The target, a redoxin family protein from Halobacteria: MNRRDALGVLAGAGITGLAGCLGSDTSGSNSDVTTTDTTEQSTESSDTGDLPLVVETLDAQGSSAGETHIPVEGTPTVLDLFATWCAPCVAQMESLRTLHEEFGADVAFVSVTNERLGGGLTMDDIRGWWTEHDGNWTVGHDPESSLMRAVRAGGLPYLVVFDADGEVTWTHRGLASEANLREAIEAVR

The starting binder, a 125-residue nanobody (VHH): QVQLVESGGGSVQAGGSLRLSCVASGDIFSIKTMGWFRQAPGKEREGVAALYIEFDFTYYADSVKGRFTVSLDNAKNTVYLQMNSLKPEDTALYYCAAVSDTGDIFSPERSDLYWGQGTQVTVSA

Structure prediction before any mutation:
Amino acid sequence: MNRRDALGVLAGAGITGLAGCLGSDTSGSNSDVTTTDTTEQSTESSDTGDLPLVVETLDAQGSSAGETHIPVEGTPTVLDLFATWCAPCVAQMESLRTLHEEFGADVAFVSVTNERLGGGLTMDDIRGWWTEHDGNWTVGHDPESSLMRAVRAGGLPYLVVFDADGEVTWTHRGLASEANLREAIEAVR
Amino acid sequence: QVQLVESGGGSVQAGGSLRLSCVASGDIFSIKTMGWFRQAPGKEREGVAALYIEFDFTYYADSVKGRFTVSLDNAKNTVYLQMNSLKPEDTALYYCAAVSDTGDIFSPERSDLYWGQGTQVTVSA
Repeated sequence: MNRRDALGVLAGAGITGLAGCLGSDTSGSNSDVTTTDTTEQSTESSDTGDLPLVVETLDAQGSSAGETHIPVEGTPTVLDLFATWCAPCVAQMESLRTLHEEFGADVAFVSVTNERLGGGLTMDDIRGWWTEHDGNWTVGHDPESSLMRAVRAGGLPYLVVFDADGEVTWTHRGLASEANLREAIEAVR
Repeated sequence: QVQLVESGGGSVQAGGSLRLSCVASGDIFSIKTMGWFRQAPGKEREGVAALYIEFDFTYYADSVKGRFTVSLDNAKNTVYLQMNSLKPEDTALYYCAAVSDTGDIFSPERSDLYWGQGTQVTVSA
């Protein structure tokens, strides 16, 4: 949308199909306040497929160019999957910033976008979005969507909390409240 | 199930204003996000504005930001789209949509939205 070139219609990151994970059994397709017995918090933490993964990190506000493991070894990790076209991802940045200021010394925060460059989208566009929304922690780029597949993200925003042993303890599809995310972080630190 | 009924479309001169309404009925307590889409002749349907109800968060496409406002009247279960400073490029069939989660309502991969029938907006030069 913002870029207009063949935007959403065409491609866009939005397409990512993020969606590439559609059709899979997202145990949390509903909120985790779900009443379903078949849905549990630590879903698929044992079924990683490809975790840990190495993800490229960007030179951006609060973030240095390089690589990071997801999850970060030996430390609780909050993983945020986002895209610059994703409306509720903008709103999620507020709670992430607040919680990073509070917990960032003891918990790794990593946001990752799978947007493909080109078609009017540049890395500077991603950095600009990051700064505009007060991102100030590690931000990574995974244009092959490997991480989304590994955690079975069914849409954006998507949050995953890992404990220090690298086990998934909490996931959330869609915009999460600061209170719920705080509670999930407290449970692992 | 949720039913959505739009109204308020019509013809207006460039620079004018219209307010669209979308009345929700049925299982309305399950709705967490509502949005407006539009489809201009010969184009794909595109997201215009969204309201993430529990978070009091609104989003607007760049092409309408500053001119359009989405709002909710809980007492009437109605979402409005106030459209000001209308341009001929805003001519389209406008649809209200709703979904029961807080993921991105505009994601093209979604097939789980409730839709209204659409209301036509025509802006003359």

The site has two sides. On one, the target's Trp85 and Cys86 lead from a loop into a helix that begins with Ala87 and Pro88. On the other lie the loop from Gly155 to Pro157, the strand residue Arg173, and the loop from Gly174 to Ser177. The nanobody approaches with CDR2 and CDR3, and its residues are numbered sequentially rather than by an antibody scheme. Every structure and every effect on binding described here comes from computation, not from experiment. Each mutant is made from, and compared with, the current lead, which is initially the starting binder.

The first mutant combines Asp101 to Leu with Thr102 to Glu in CDR3, and is predicted to bind much more weakly. In the starting binder, Asp101 forms a salt bridge with the target's Arg173, while Thr102 hydrogen bonds to the backbone of the target's Leu175 through both its main chain and its side chain. The mutant cannot be placed reliably on the target, and either mutation could be responsible.

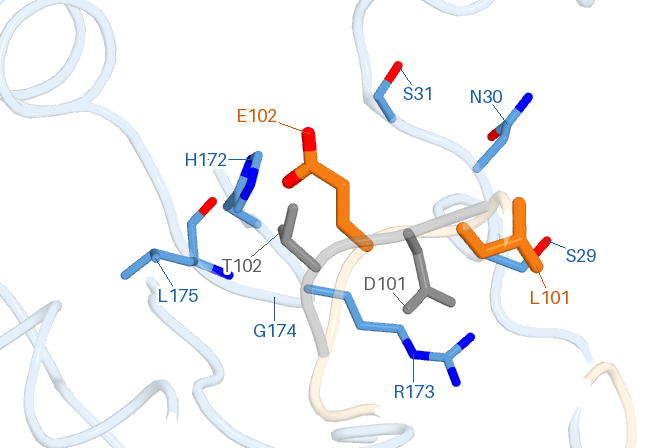
Asp101 to Leu and Thr102 to Glu near the target's Arg173, Gly174 and Leu175, with old side chains in gray, new ones in orange and target residues in blue. In every panel, a dashed line is a polar contact in that particular model; the discussion ignores those that don't recur across predictions.

Changing Phe55 to Met in CDR2 is expected to leave the nanobody a weaker binder. The phenyl ring rests against the target's Leu175, Ala176 and Ser177. Methionine, in a different pose, loses Ala176, which suggests that a flexible chain covers this loop less well than a flat ring.

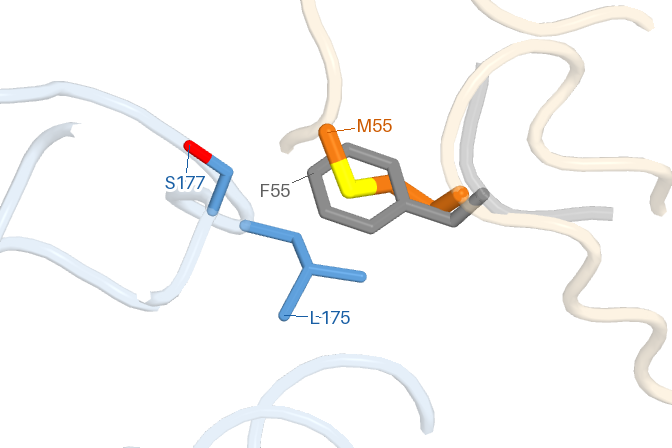
Phe55 to Met beside the target's Leu175 and Ser177.

In terms of predicted binding, Thr33 to Val in CDR1 with Glu109 to Gly in CDR3 makes a design superior to the current lead. Neither position touches the target consistently, before or after. The pose shifts, however, bringing the binder's Phe57 against the target's Pro88 and its Thr102 against Gly174. The benefit is probably indirect and cannot be assigned to either mutation alone. Both are carried forward.

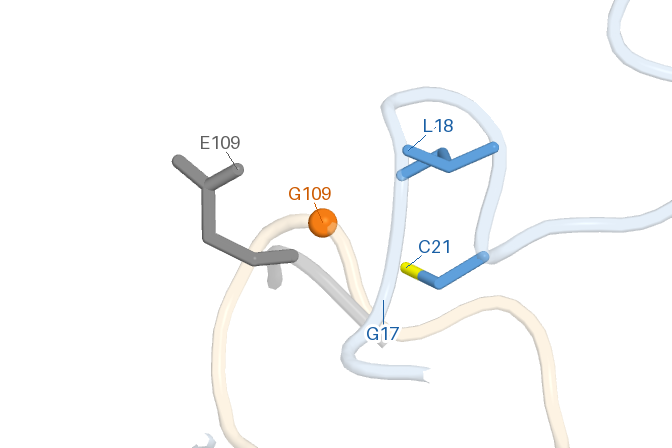
Glu109 to Gly, with the target's Gly17, Leu18 and Cys21.

Gly109 to Trp with Ser111 to Asn, both in CDR3, would make predicted binding about the same. The pose shifts and the tryptophan grazes the target's Ile15, but position 111 has no lasting contact with either side chain. A large hydrophobic group seems to offer little where it finds so little to lie against.

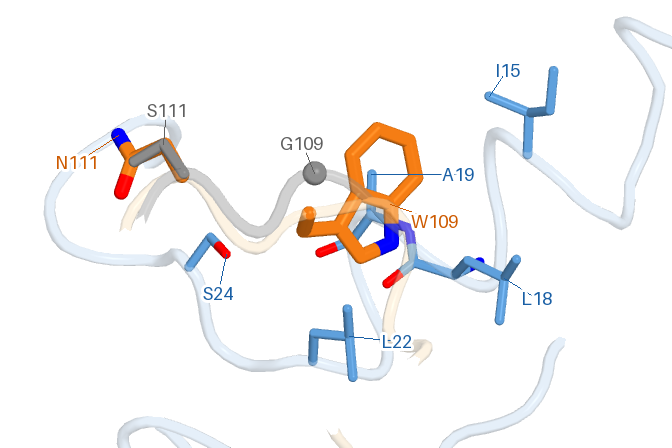
Gly109 to Trp and Ser111 to Asn, with the target's Ile15, Leu18 and Leu22.

Replacing Phe57 with Met in CDR2 gives a weaker binder in the model. Phenylalanine covers Ala87, Pro88 and Ala91 on the target's helix. In a shifted pose, methionine keeps Ala91 and reaches Leu175 but gives up Ala87 and Pro88. The small nonpolar side chains of this helix appear to suit a broad aromatic face.

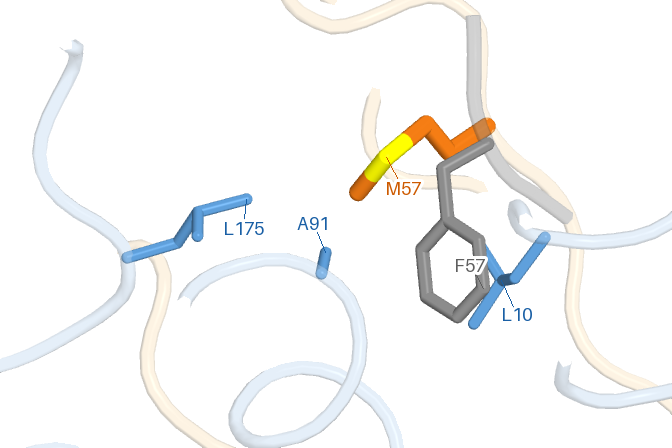
Phe57 to Met near the target's Ala91 and Leu175.

Tyr52 to Lys, also in CDR2, is predicted to be far inferior to the current lead. The tyrosine packs against the target's Pro88, a pairing often favored between aromatic and proline rings. Lysine substitutes a flexible, charged chain, which is presumably a poor partner for proline, and no dependable binding pose is found.

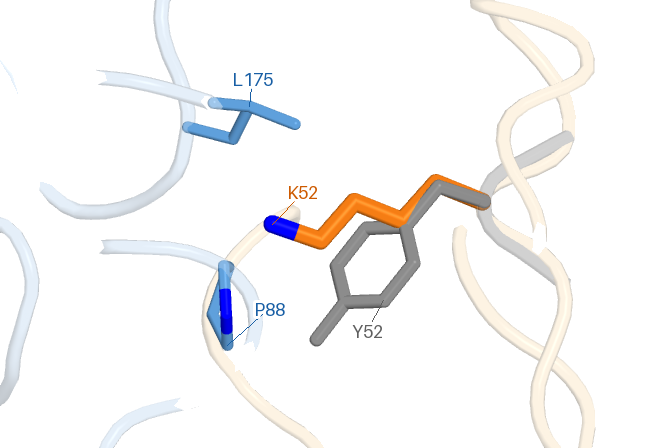
Tyr52 to Lys beside the target's Pro88 and Leu175.

On this prediction, Asp101 to Met would make binding much weaker. Methionine cannot replace the salt bridge to the target's Arg173, and the complex no longer has a well-defined arrangement. Since this mutation is made alone, it suggests that losing the aspartate could also have been enough to account for the first mutant.

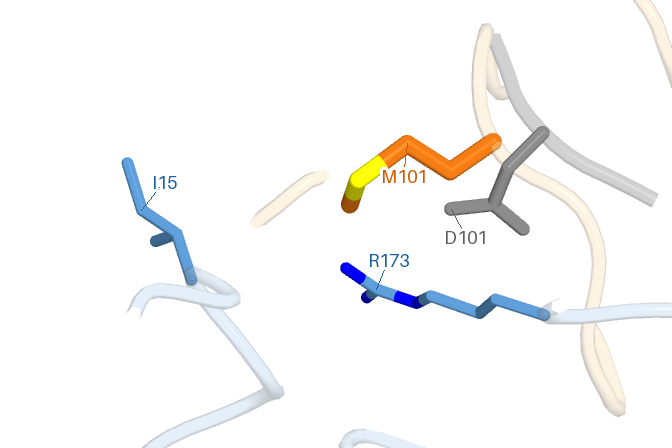
Asp101 to Met, with the target's Arg173 and Ile15.

Swapping Phe55 for Trp is expected to leave a far weaker binder. No trustworthy pose emerges to replace the packing of phenylalanine on the target's Leu175, Ala176 and Ser177. The indole may simply be too large. Read alongside the methionine mutant, this points to a position that needs both the shape and the size of a phenyl ring.

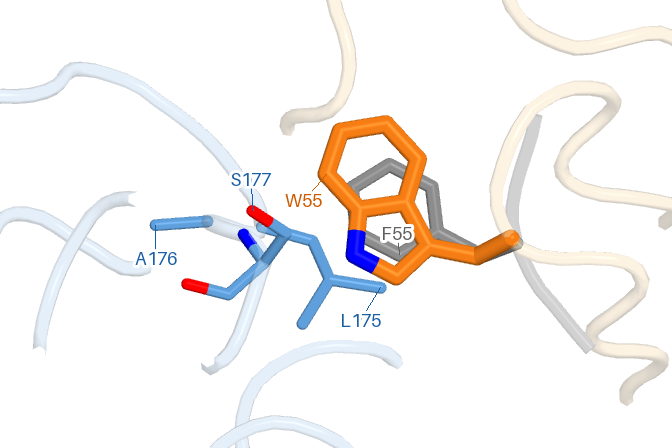
Phe55 to Trp beside the target's Leu175, Ala176 and Ser177.

Tyr59 to Phe in CDR2, together with Thr102 to Asp, makes a design that is computed to be inferior to the current lead. The pose differs, though Phe59 still meets the target's Ala87. Asp102 retains the packing on Gly174 and Leu175 and the main-chain hydrogen bond, but loses the side-chain bond to the Leu175 backbone. A carboxylate may be poorly accommodated here, although the missing hydroxyl at position 59 could also contribute.

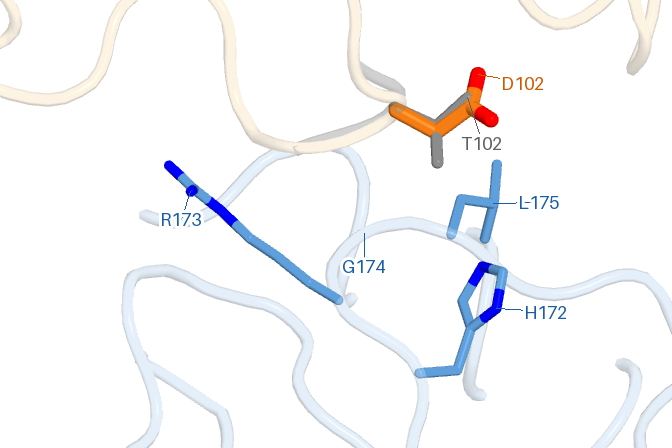
Thr102 to Asp beside the target's Arg173, Gly174 and Leu175.

Gly103 to Glu with Asp112 to Thr, both in CDR3, would leave predicted binding essentially unchanged. Where glycine only brushed the target, glutamate packs against Gly155, Arg173 and Gly174 and forms a salt bridge with Arg173, in a shifted pose. Meanwhile, threonine loses the faint contact that Asp112 made with the same arginine. A gain and a loss may be cancelling, and the pair is not retained.

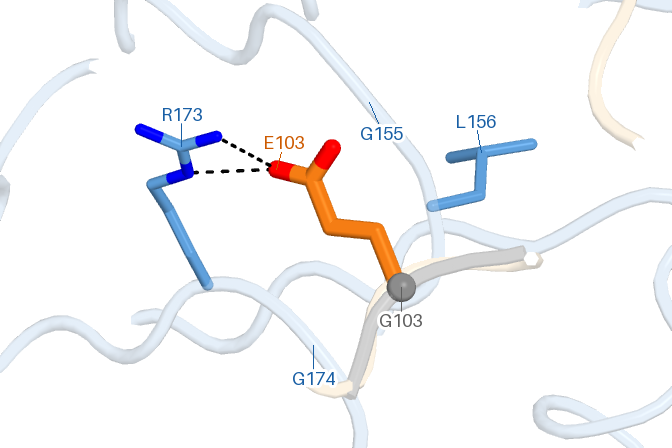
Gly103 to Glu among the target's Gly155, Leu156, Arg173 and Gly174.

Introducing Ser107 to Asn and Asp112 to Phe in CDR3 is predicted to leave a much weaker binder. Ser107 lies against the target's Trp85 and Asp112 at the edge of Arg173, whereas the mutant has no credible pose. Crowding at the tryptophan and the exchange of an acid for a bulky ring near the arginine are both plausible causes, and they cannot be separated.

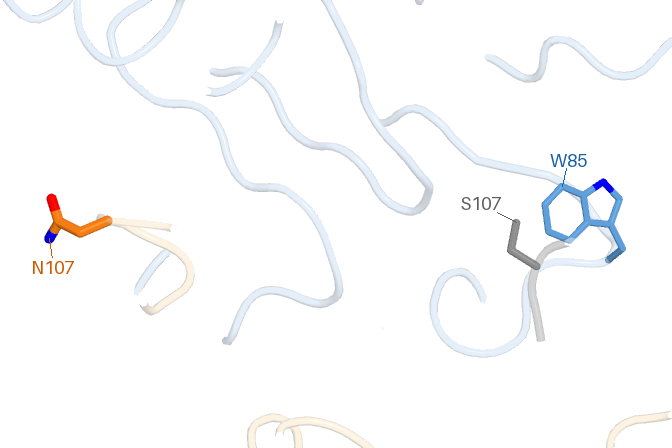
Ser107 to Asn beside the target's Trp85.

For modelled binding, Tyr52 to Arg falls far below the current lead. As with lysine, the ring that met the target's Pro88 is gone and the binder cannot be positioned with confidence. Even the flat guanidinium group apparently cannot stand in for tyrosine on this nonpolar surface.

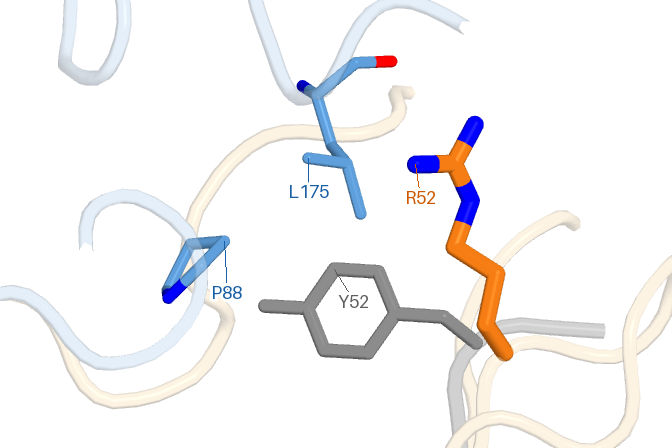
Tyr52 to Arg beside the target's Pro88 and Leu175.

Asp104 to Val in CDR3 would, by this calculation, make binding weaker. Aspartate packs against the target's Cys86 and Pro88 and shares a main-chain hydrogen bond with Leu156. Valine keeps these in a shifted pose and adds packing on Trp85 and Leu156, so the contacts do not explain the loss. One possibility is that a carboxylate suits the start of a helix, where backbone amides lack hydrogen-bond partners.

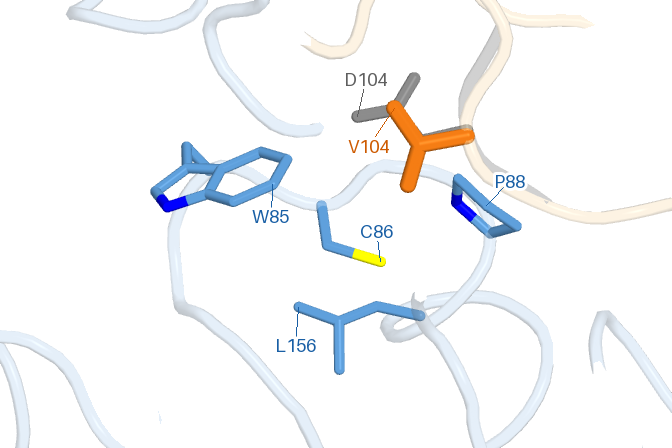
Asp104 to Val among the target's Trp85, Cys86, Pro88 and Leu156.

Exchanging Ser111 for Thr is expected to leave an equally good binder. Although the pose differs, neither residue makes a sustained contact with the target, so the added methyl group presumably has nothing to act on.

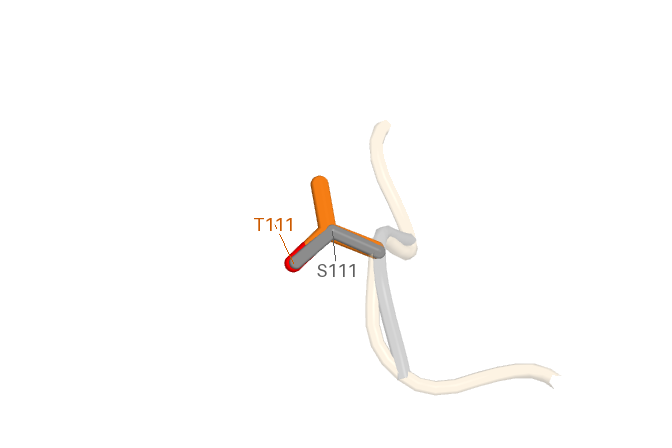
Ser111 to Thr, with no target residue close enough to be drawn.

Gly103 to Glu on its own is predicted to be superior to the current lead. The binder takes a different pose, with the glutamate again lying against the target's Gly155, Arg173 and Gly174 and forming a salt bridge with Arg173. It appears to fill space that glycine left empty while complementing the arginine's charge. The comparison also implies that Asp112 to Thr offset this benefit in the earlier pair. Glu103 is carried forward.

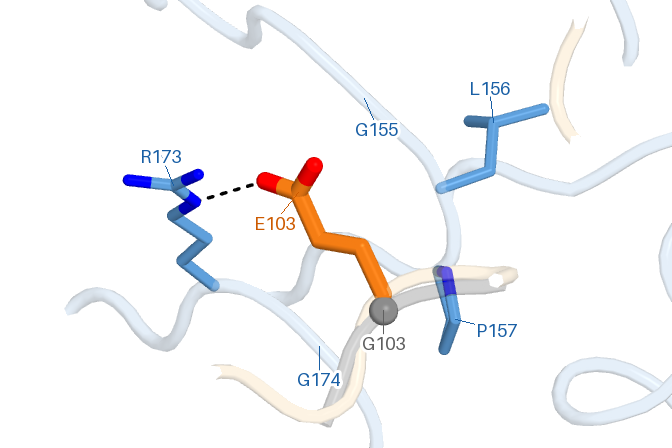
Gly103 to Glu beside the target's Gly155, Pro157, Arg173 and Gly174.

On this prediction, Thr102 to His with Glu103 to Phe would make binding little different. In an altered pose, histidine keeps the packing on the target's Gly174 and Leu175 and the main-chain hydrogen bond, but not the side-chain bond. Phenylalanine gives up the salt bridge and spreads further along the target, reaching Gly154 and Leu156. Broader packing may compensate for the lost polar interactions, but the current lead is kept.

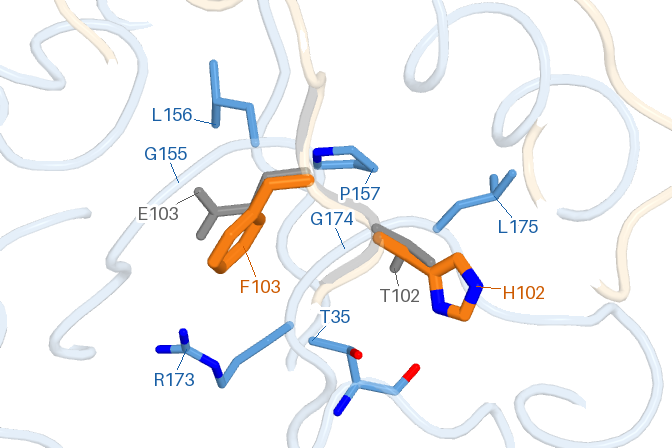
Thr102 to His and Glu103 to Phe near the target's Gly155, Leu156, Arg173, Gly174 and Leu175.

Substituting Phe57 with Trp is expected to leave a stronger binder. The pose changes, and the indole preserves the contacts with the target's Ala87, Pro88 and Ala91 while extending to Val90. Together with the methionine result, this suggests that the helix rewards a larger aromatic surface. Trp57 joins the current lead.

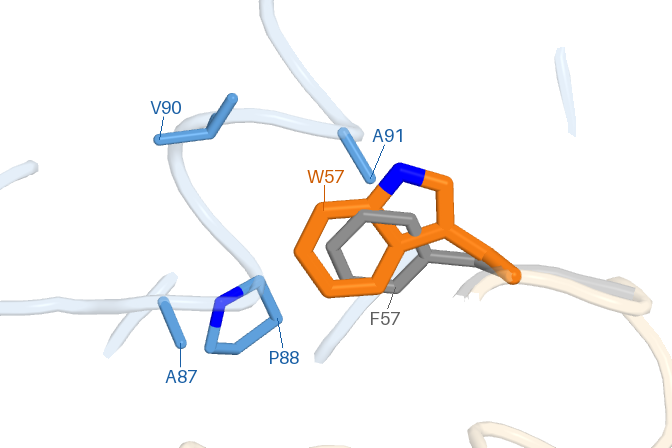
Phe57 to Trp against the target's Ala87, Pro88, Val90 and Ala91.

In terms of predicted binding, Tyr59 to Arg is far inferior to the current lead. Tyrosine rests on the target's Ala87, and with arginine no reliable pose is obtained. A positive charge is probably a poor replacement for a ring at this nonpolar end of the helix.

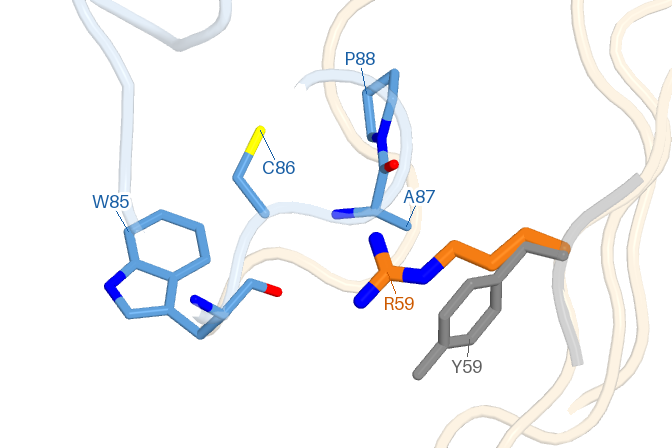
Tyr59 to Arg near the target's Trp85, Cys86, Ala87 and Pro88.

The best design overall carries Thr33 to Val, Phe57 to Trp, Gly103 to Glu and Glu109 to Gly. It is predicted to bind far better than the starting nanobody, and its interface is modelled with confidence.

Its sequence is: QVQLVESGGGSVQAGGSLRLSCVASGDIFSIKVMGWFRQAPGKEREGVAALYIEFDWTYYADSVKGRFTVSLDNAKNTVYLQMNSLKPEDTALYYCAAVSDTEDIFSPGRSDLYWGQGTQVTVSA

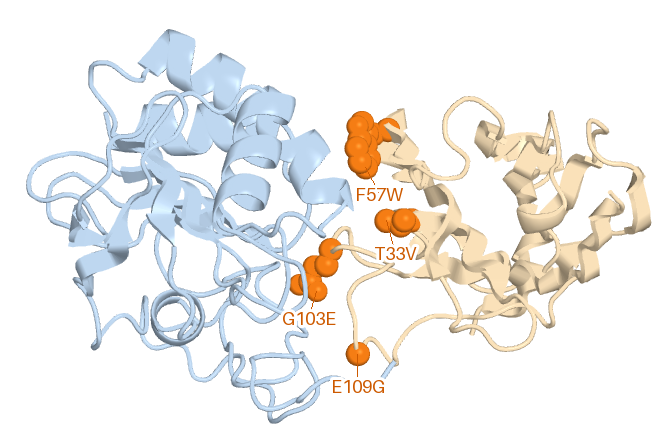
The final complex, with the target in pale blue, the binder in pale orange and the side chains that differ from the start as orange spheres.

The predictions favor a binder whose CDR2 presents aromatic rings to the target's nonpolar surfaces: Tyr52 on Pro88, Tyr59 on Ala87, Trp57 along the helix from Ala87 to Ala91, and Phe55 on the loop from Leu175 to Ser177. Ring size has to be chosen by position, since tryptophan is favored at 57 and strongly disfavored at 55.

In CDR3, they favor small polar residues that engage the target's backbone. The binder's Thr102 hydrogen bonds to Leu175, and its Asp104 to Leu156 and, in the final model, to the backbone of Ala87, while Ser107 and Pro108 lie against the target's Trp85. Acidic residues are favored at binder positions 101 and 103, although phenylalanine at 103 is tolerated alongside His102. Their salt bridges to the target's Arg173 appear in earlier models but not in the final one, where Glu103 retains only its packing on Gly155, so that explanation remains tentative. Val33 and Gly109 are favored as a pair without steady contacts of their own, and position 111 tolerates the modest changes tried.

The substitutions to avoid, on these predictions, are positive charges at binder positions 52 and 59, methionine in place of the rings at 55 and 57, and hydrophobic replacements for Asp101 or Asp104. Acids at 102 and changes to Ser107 or Asp112 also call for caution, though these were only tried in combination with other mutations.